The target is a phage tail assembly protein from Acinetobacter, possibly a single domain of it. The starting design is an 82-residue minibinder: a strongly nonpolar first helix, a second helix, a very acidic loop, and a third helix rich in lysine and arginine. The modelled complex does not settle on a trustworthy placement for this design, so none of its contacts with the target can be read. All structures and binding changes described here are computed by a structure-prediction model; none has been measured in the lab.

Target sequence: MNAKTKEISLTQGFTRGELKITTITLQRPNTGHCRGLNLKDVLSFEINALAVLLPRITQPSMTSQDVYELELMDTLKIAEAITGFLENTESSPSV

Starting design: DIIIYIQILFSLFKLFFQSPDDAKALEQLLKILKELIEQAEKEIEDDDDDDDEDREALKAILRILKKLERIVEKKIKKIKKQ

Backbone model:
């Protein structure tokens, strides 16, 4: 099955108003989501690139500030999910 | 130190995407990945504190390293098939 989304359970999560968000759904990124970004920075998980990308592909939508304030473990969980999308992609970045 | 592992992990992703069709470079990257995986596995095994946040982070890093290893291996096989 070709998964287009991945649900992630965050350890610390982030706050939206009075709500603490600990579950997000991450969409498989496409080239439109990466518009204006250096693809190599996105795929190496550079934090400024993630701060632009994650608002575009998360539900509930994160802000850039939410990304910069992520606990390290939560950043790793997001990186693991993105890496999972890459694992199921056949050499797409080179074409 | 878990931050060092994270920095190395993201640097390895950067190296992978800088050398997408170079089998020699990918084989060198694969060697580094295998050594880092072995080191991380040894550190997890040697740590008897199962509730340690650093241990859980290291386990997550290990899962990511193993996924990258598989990605690199598949890329090398694809290049050598041509």
């Amino acid at each position: 099955m070709n998964a287009k989304t991945k649900e992630i359970s965050l350890t610390q999560g982030f706050t939206r108003g009075e709500l603490k968000i600990t579950t997000i759904t991450l969409q498989r990124p496409n080239t439109g989501h990466c518009r204006g970004l250096n693809l190599k920075d996105v795929l190496s998980f550079e934090i400024n690139a993630l701060a632009v990308l994650l608002p575009r592909i998360t539900q509930p939508s994160m802000t850039s500030q939410d990304v910069y304030e992520l606990e390290l473990m939560d950043t790793l969980k997001i990186a693991e999910a993105i890496t999972g999308f890459l694992e199921n992609t056949e050499s797409s970045p080179s074409v | 130190d878990i931050i060092i592992y994270i920095q190395i992990l993201f640097s390895l992703f950067k190296l992978f995407f800088q050398s997408p069709d170079d089998a020699k470079a990918l084989e060198q990257l694969l060697k580094i990945l295998k050594e880092l995986i072995e080191q991380a596995e040894k550190e997890i095994e040697d740590d008897d504190d199962d509730d340690d946040e650093d241990r859980e982070a290291l386990k997550a890093i290990l899962r990511i390293l193993k996924k990258l290893e598989r990605i690199v291996e598949k890329k090398i096989k694809k290049i050598k098939k041509q």

Each design below is compared with the reference, meaning the best design so far. The starting design is the first reference.

## Design 1: R63V

The swap R63V, in the binder's third helix, is predicted to bind worse than the reference. Neither version has a reliable placement, so the contacts of R63 and V63 are both unknown and cannot explain the result. Valine removes a positive charge and shortens the side chain, which may matter if this helix faces acidic target residues. The starting design remains the reference.

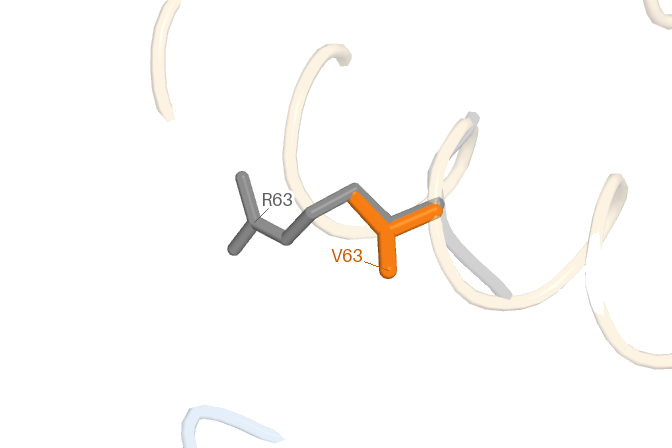
Close-up of R63V, with the old side chain in gray and the new one in orange, the old binder being laid onto the new pose; no target residue is close enough to be drawn. The close-ups each come from a single predicted structure, whose polar contacts are dashed; the discussion ignores those that don't recur across predictions.

## Design 2: F10V, K14F

This design combines F10V and K14F, both in the binder's first helix, and is predicted to bind better than the reference. It also has a placement that can be read: V10 packs against the target's S44, and F14 lies against the target's K40. The earlier contacts of F10 and K14 are unknown. One likely factor is that K14F takes a positive charge away from the neighborhood of K40, also positive. The swaps arrive together, so their shares cannot be separated. This design becomes the reference.

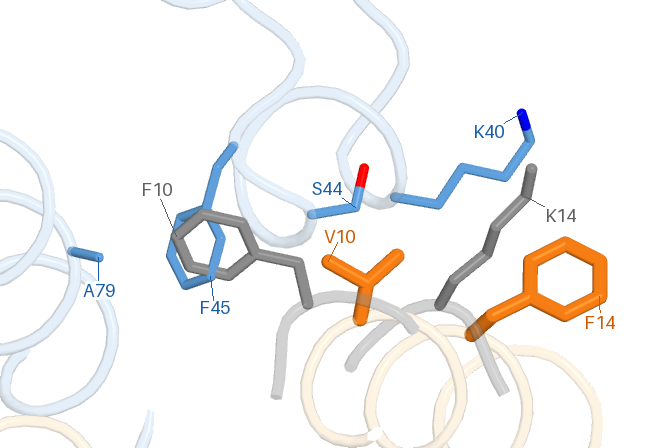
Close-up of F10V and K14F, with the target's K40, S44, F45 and A79.

## Design 3: A57M

With A57M, near the start of the binder's third helix, the modelled interaction gets stronger. In the reference, A57 only grazes the target's M73 and L76. M57 packs firmly against both and adds L72. The longer nonpolar side chain probably reaches this nonpolar patch where alanine falls short. As the only swap, A57M accounts for the predicted gain, and the design becomes the reference.

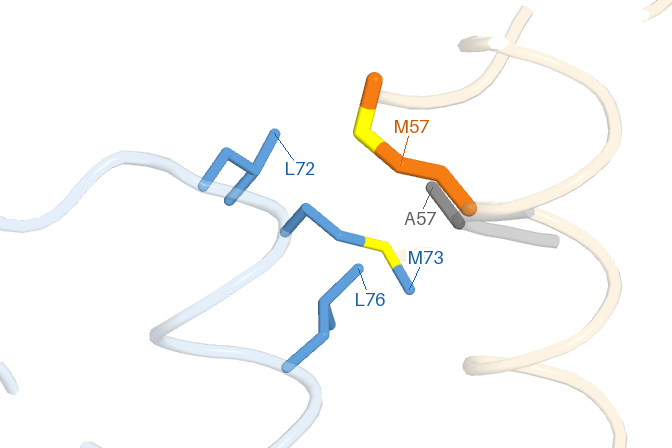
Close-up of A57M, with the target's L72, M73 and L76.

## Design 4: I61H

I61H, one helical turn after M57 in the third helix, makes the modelled interaction much weaker. I61 packs against the target's L76 in the reference. With H61 the placement is no longer reliable, so no replacement contact can be read. A polar histidine is presumably a poor partner for a leucine. The reference stays as it was.

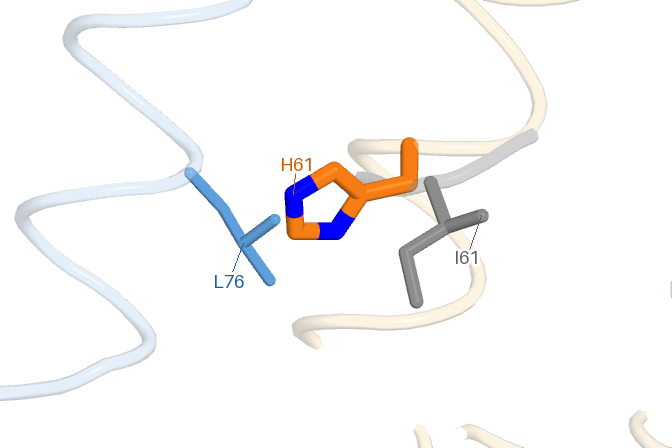
Close-up of I61H, the variant laid onto the earlier design's pose, with the target's L76.

## Design 5: I2A, V10L

I2A and V10L, both in the first helix, together give a design predicted to bind far worse than the reference. Beforehand, I2 makes slight contact with the target's L72, and V10 does the same with S44. Afterward the placement is uncertain and both contacts are unreadable. Alanine offers less nonpolar surface near L72, which may contribute, but such light contacts do not explain so large a predicted loss. Nor can either swap be singled out. The reference is kept.

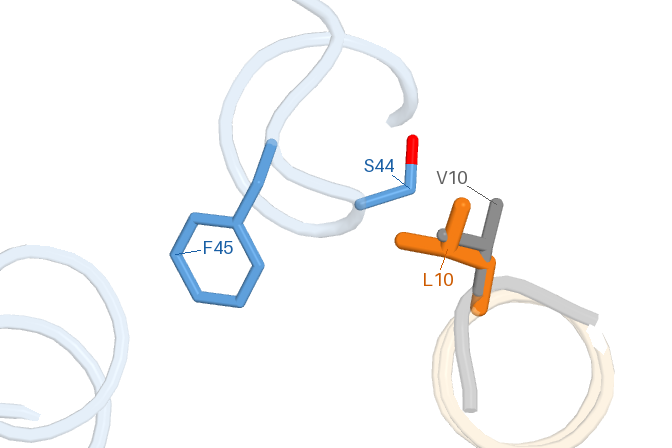
Close-up of V10L, with the target's S44 and F45.

## Design 6: D48E

D48E, in the binder's acidic loop, leaves predicted binding about the same. D48 has no lasting contact with the target, and neither does E48. The swap also preserves the negative charge, so a neutral result is unsurprising. The reference does not change.

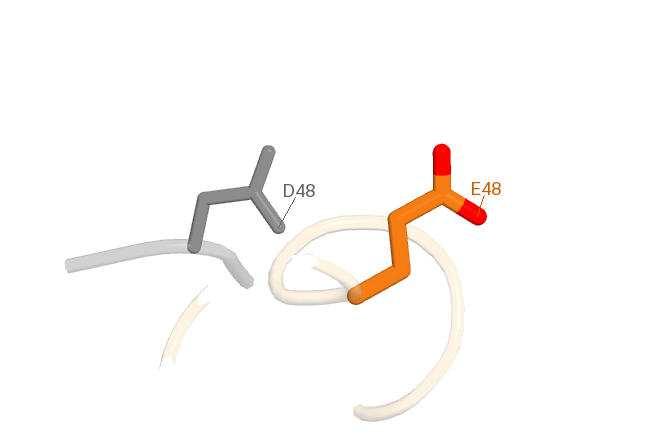
Close-up of D48E, the old binder laid onto the new pose; no target residue is close enough to be drawn.

## Design 7: K75Y, K78D

K75Y and K78D, toward the end of the third helix, yield a design predicted to bind about as well as the reference. Position 75 has no lasting target contact with either residue. K78 lightly touches the target's E90 and S91, and D78 loses that touch. Elsewhere, the binder's A60 gains packing against L76. The lost contact was slight to begin with, which may be why its absence costs little. The reference stays in place.

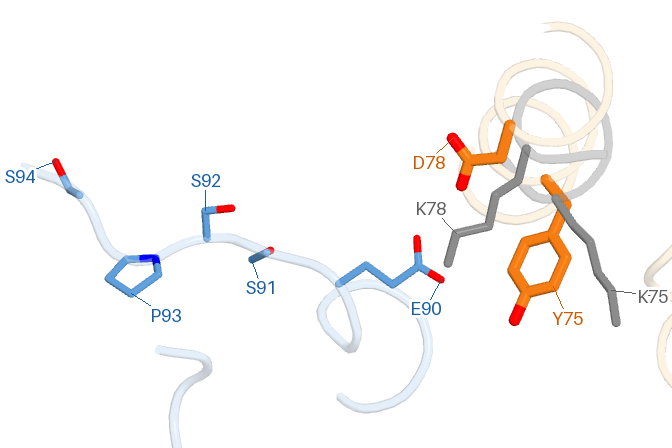
Close-up of K75Y and K78D, with the target's E90, S91, S92, P93 and S94.

## Design 8: I2L, F17S

I2L and F17S, at opposite ends of the first helix, together make the modelled interaction much weaker. In the reference, I2 grazes the target's L72, while F17 packs against K40 and L43. The new design has no dependable placement, so the contacts of L2 and S17 are unknown. Serine is small and polar, and would be expected to give up much of the nonpolar contact with L43. I2L is the milder change chemically, but its effect is not isolated. The reference is retained.

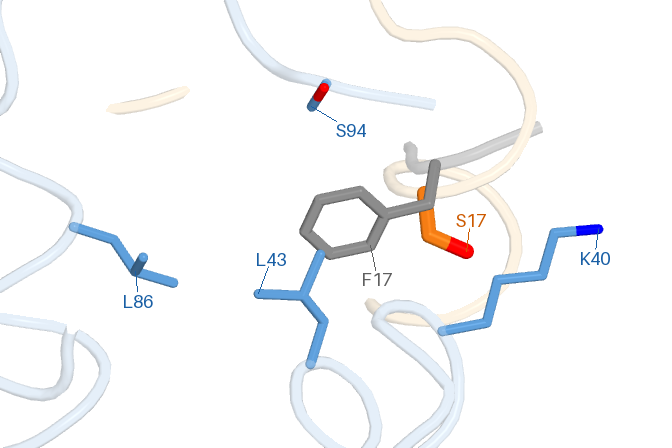
Close-up of F17S, with the target's K40, L43, L86 and S94.

## Design 9: I2M, V10E

Carrying I2M and V10E in the first helix, this design is predicted to bind worse than the reference. I2's light contact with the target's L72 disappears with M2. E10 still touches S44 lightly, as V10 does, and now grazes F45 too. An extra touch is thus no guarantee of a better prediction: a charged glutamate is probably a poor match for the aromatic F45. The two swaps cannot be told apart, and the reference stands.

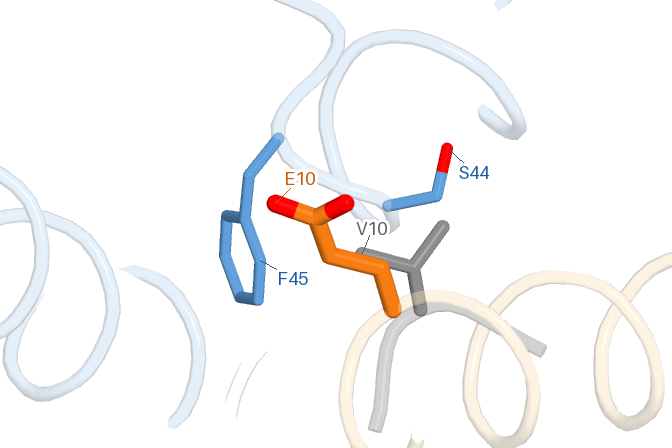
Close-up of V10E, with the target's S44 and F45.

## Design 10: F17H, I64F

F17H in the first helix and I64F in the third produce a design predicted to bind far worse than the reference. F17 packs against the target's K40 and L43, and I64 against L76, A79 and E80. Once both are swapped, the placement is unreliable and neither set of contacts can be followed. Histidine is more polar than phenylalanine, and phenylalanine is bulkier than isoleucine, so either position could be at fault. The reference is unchanged.

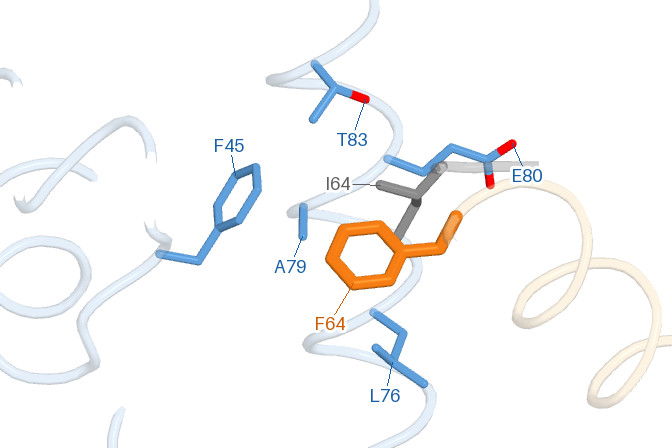
Close-up of I64F, with the target's F45, L76, A79, E80 and T83.

## Design 11: F16Y, M57I

F16Y in the first helix and M57I in the third leave the modelled interaction about as strong as before. Position 16 has no lasting contact with the target in either version. M57 packs against the target's L72, M73 and L76, whereas I57 keeps only L72. The binder's A60, however, gains packing against L76. That new contact may offset part of what the shorter isoleucine gives up. The reference, with M57, carries forward.

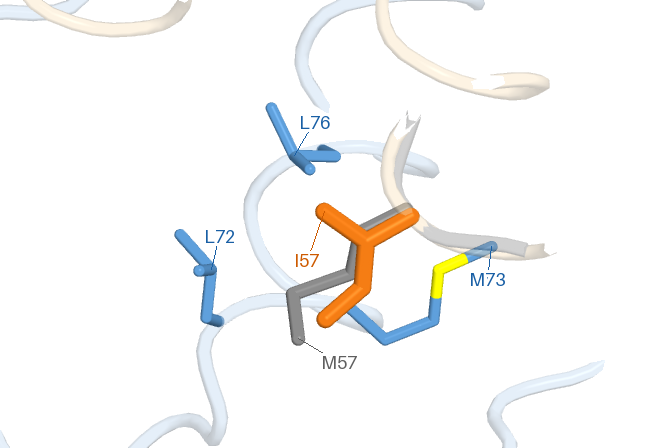
Close-up of M57I, with the target's L72, M73 and L76.

## Design 12: F13Q, I71T

F13Q in the first helix and I71T in the third together make the modelled interaction much weaker. F13 is a broad contact in the reference, packing against the target's L43, S44, F45 and T83. I71 packs against L86 and E87. With Q13 and T71 there is no reliable placement to read. Both swaps put a more polar side chain beside nonpolar target residues, a plausible cause of the loss, though the share of each is unknown. The reference holds.

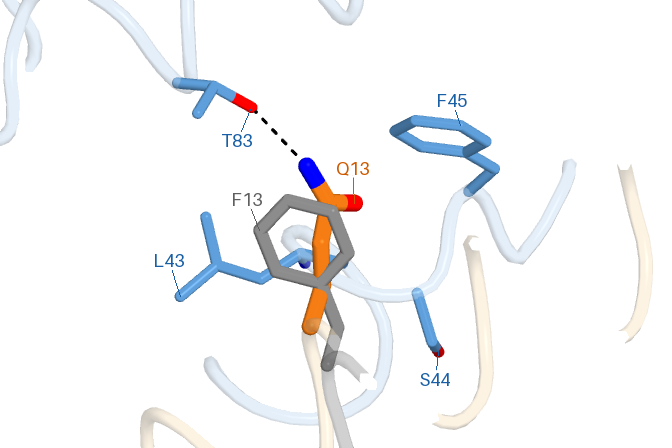
Close-up of F13Q, with the target's L43, S44, F45 and T83.

## Design 13: F17S, R63Y

F17S in the first helix and R63Y in the third give a design predicted to bind far worse than the reference. F17 packs against the target's K40 and L43, while R63 packs against E80 and forms a salt bridge with it. The new placement is not trustworthy, so the fate of these contacts cannot be traced. Tyrosine carries no positive charge to pair with E80, and serine offers little nonpolar surface to L43; both may contribute. The reference remains.

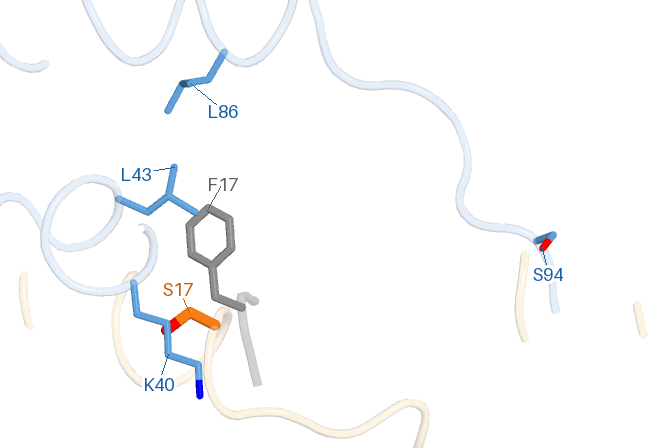
Close-up of F17S, with the target's K40, L43, L86 and S94.

## Design 14: K74L

K74L, late in the third helix, is predicted to bind about as well as the reference. K74 only grazes the target's E87, while L74 packs against E90 and S91. Around it, the binder's R70 gains packing against E87, and the side chain of K78 hydrogen-bonds to the backbone of E90. These additions bring no predicted gain. Losing a positive charge near acidic residues may cancel some of their value. The reference does not move.

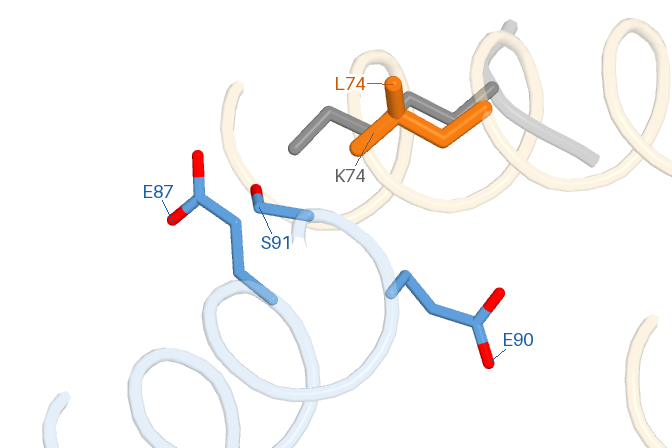
Close-up of K74L, with the target's E87, E90 and S91.

## Design 15: A60N, R70K

A60N and R70K, both in the third helix, together yield a design predicted to bind far worse than the reference. A60 packs against the target's M73, and R70 forms a salt bridge with E87. Neither contact can be read afterward, because the placement is unreliable. Lysine keeps the positive charge, whereas asparagine brings a polar group toward M73, so A60N may be the more costly swap. That remains a guess, since the two are not tested apart. The reference is kept.

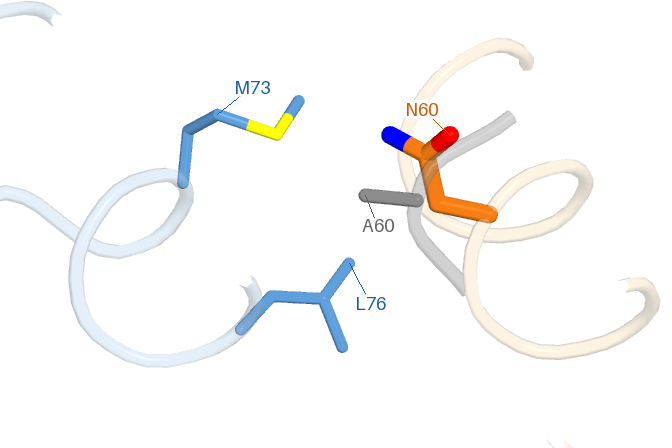
Close-up of A60N, with the target's M73 and L76.

## Design 16: M57W

M57W, in the third helix, is predicted to bind far worse than the reference. M57 packs against the target's L72, M73 and L76; with W57 the placement becomes unreliable and the contacts are lost from view. Tryptophan is largely nonpolar, so polarity is an unlikely culprit. Its bulk may simply be too much for this spot. This is the only swap, so the predicted loss belongs to it. The reference keeps M57.

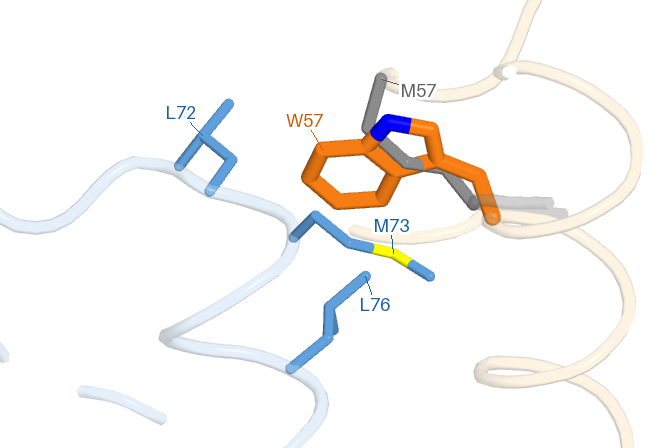
Close-up of M57W, with the target's L72, M73 and L76.

## Design 17: E53R, A60I

With E53R and A60I, both in the third helix, the modelled interaction gets stronger. E53 has no lasting target contact, but R53 forms a salt bridge with the target's E71 and packs against M73. A60 packs against M73 alone; I60 keeps that contact and adds L76 and K77. Nearby, the binder's I64 trades packing on L76 for T83, and K67 loses its packing on E80. Opposite charges at E71 and a larger nonpolar side chain at position 60 could both help, in unknown proportions. This design becomes the reference.

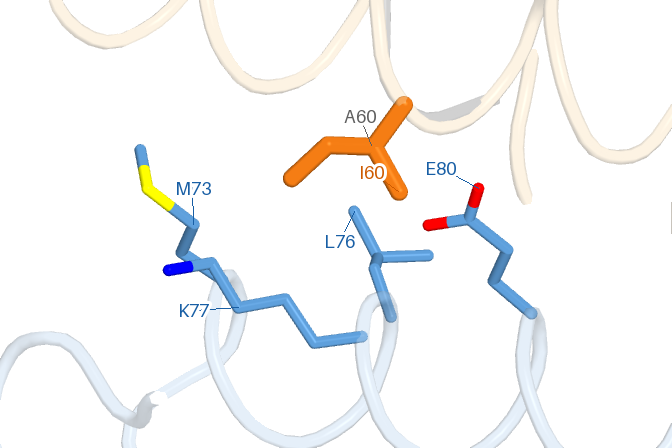
Close-up of A60I, with the target's M73, L76, K77 and E80.

## Design 18: I6L, I64Y

I6L in the first helix and I64Y in the third lead to a design predicted to bind far worse than the reference. L6 packs against the target's L72 and L76, just as I6 does. Y64 keeps I64's packing on A79, E80 and T83, adds F45, and its side chain hydrogen-bonds to the backbone of L43. L9 and V10 also gain packing on F45, and K67 gains a salt bridge with E80. Against this, F13 loses F45 and T83, and M57 loses L76. The bulkier tyrosine may disturb its neighbors, but the contacts do not fully explain so large a loss. The reference is unchanged.

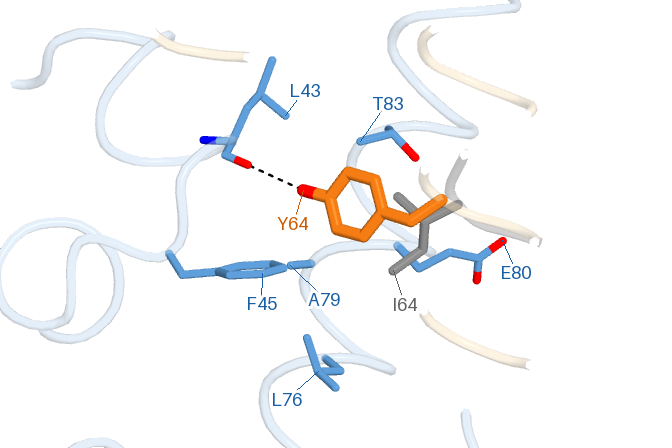
Close-up of I64Y, with the target's L43, F45, L76, A79, E80 and T83.

## Design 19: I6Y, I71M

I6Y in the first helix and I71M in the third form a design predicted to bind better than the reference. Y6 packs against the target's L72 and L76, as I6 does, and M71 packs against L86 and E87, as I71 does. The one recorded gain is the binder's V10 packing against S44. Both new side chains can still offer nonpolar surface, which fits the preserved contacts, but the contacts say little about why the prediction improves or which swap matters more. This design becomes the reference.

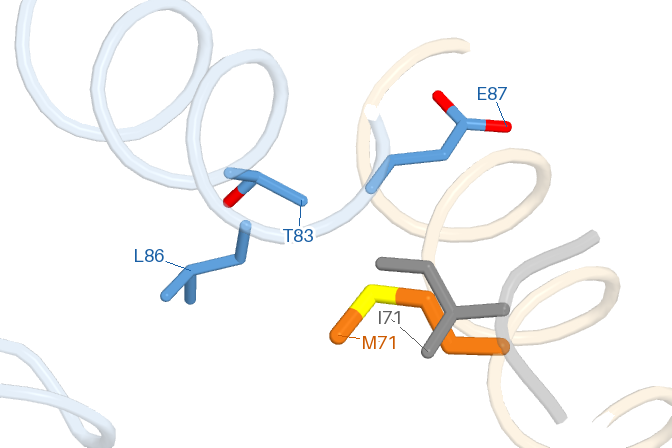
Close-up of I71M, with the target's T83, L86 and E87.

## The best design

Design 19 is the best overall, and is predicted to bind far better than the starting design. It carries I6Y, F10V, K14F, E53R, A57M, A60I and I71M, and its modelled placement is confident.

Final sequence: DIIIYYQILVSLFFLFFQSPDDAKALEQLLKILKELIEQAEKEIEDDDDDDDRDREMLKIILRILKKLERMVEKKIKKIKKQ

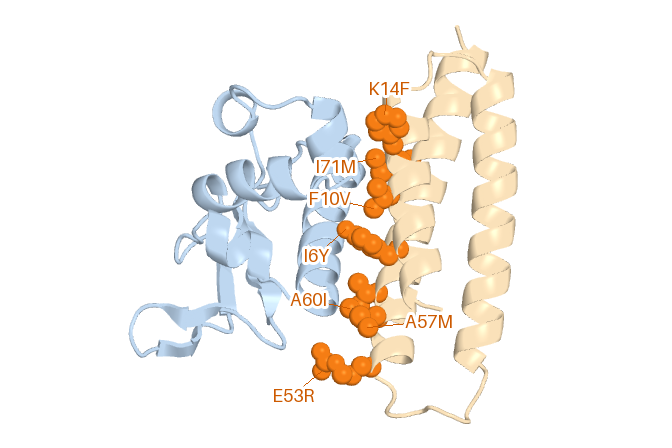
The whole final complex, with the target in pale blue, the binder in pale orange, and the side chains that differ from the starting design as orange spheres.

## What this target wants from a binder

The predictions favor two helices that press nonpolar side chains onto the target, with positive charges placed beside its acidic residues.

In the first helix, F13 and F17 look like anchors around the target's L43. Every design that replaces F17 with serine or histidine is predicted to be far worse, as is the one with F13Q, though a second swap is always present. Position 10 does well with a modest nonpolar valine; leucine and glutamate appear only in weaker designs, each alongside a change at I2. Phenylalanine at 14 and tyrosine at 6 both belong to improved pairs, so their separate value is unproven.

In the third helix, the clearest lessons come from swaps made alone. Position 57 favors methionine over alanine beside L72, M73 and L76, and does not tolerate tryptophan. Position 61 needs a nonpolar side chain against L76, not histidine. Isoleucine at 60 looks favorable and asparagine doubtful, but both are tested in pairs. Isoleucine at 64 is the safer choice, since phenylalanine and tyrosine both feature in much weaker designs. Position 71 accepts isoleucine or methionine beside L86, while threonine is suspect.

Charge matters around this nonpolar core. In the final model, R53 pairs with the target's E71, R63 with E80, and K67 and R70 with E87. Keeping arginine at 63 is the best supported of these choices: valine there is predicted to be worse by itself, and tyrosine belongs to a failed pair. The evidence for R53 and R70 is less direct, and K67 is never varied.

Swaps at positions 16, 48, 74, 75 and 78 change little in the predictions, so effort is better spent on the core. What the predictions advise against is polar side chains facing the target's nonpolar patches, oversized ones where the fit is close, and counting contacts as if each new one must help.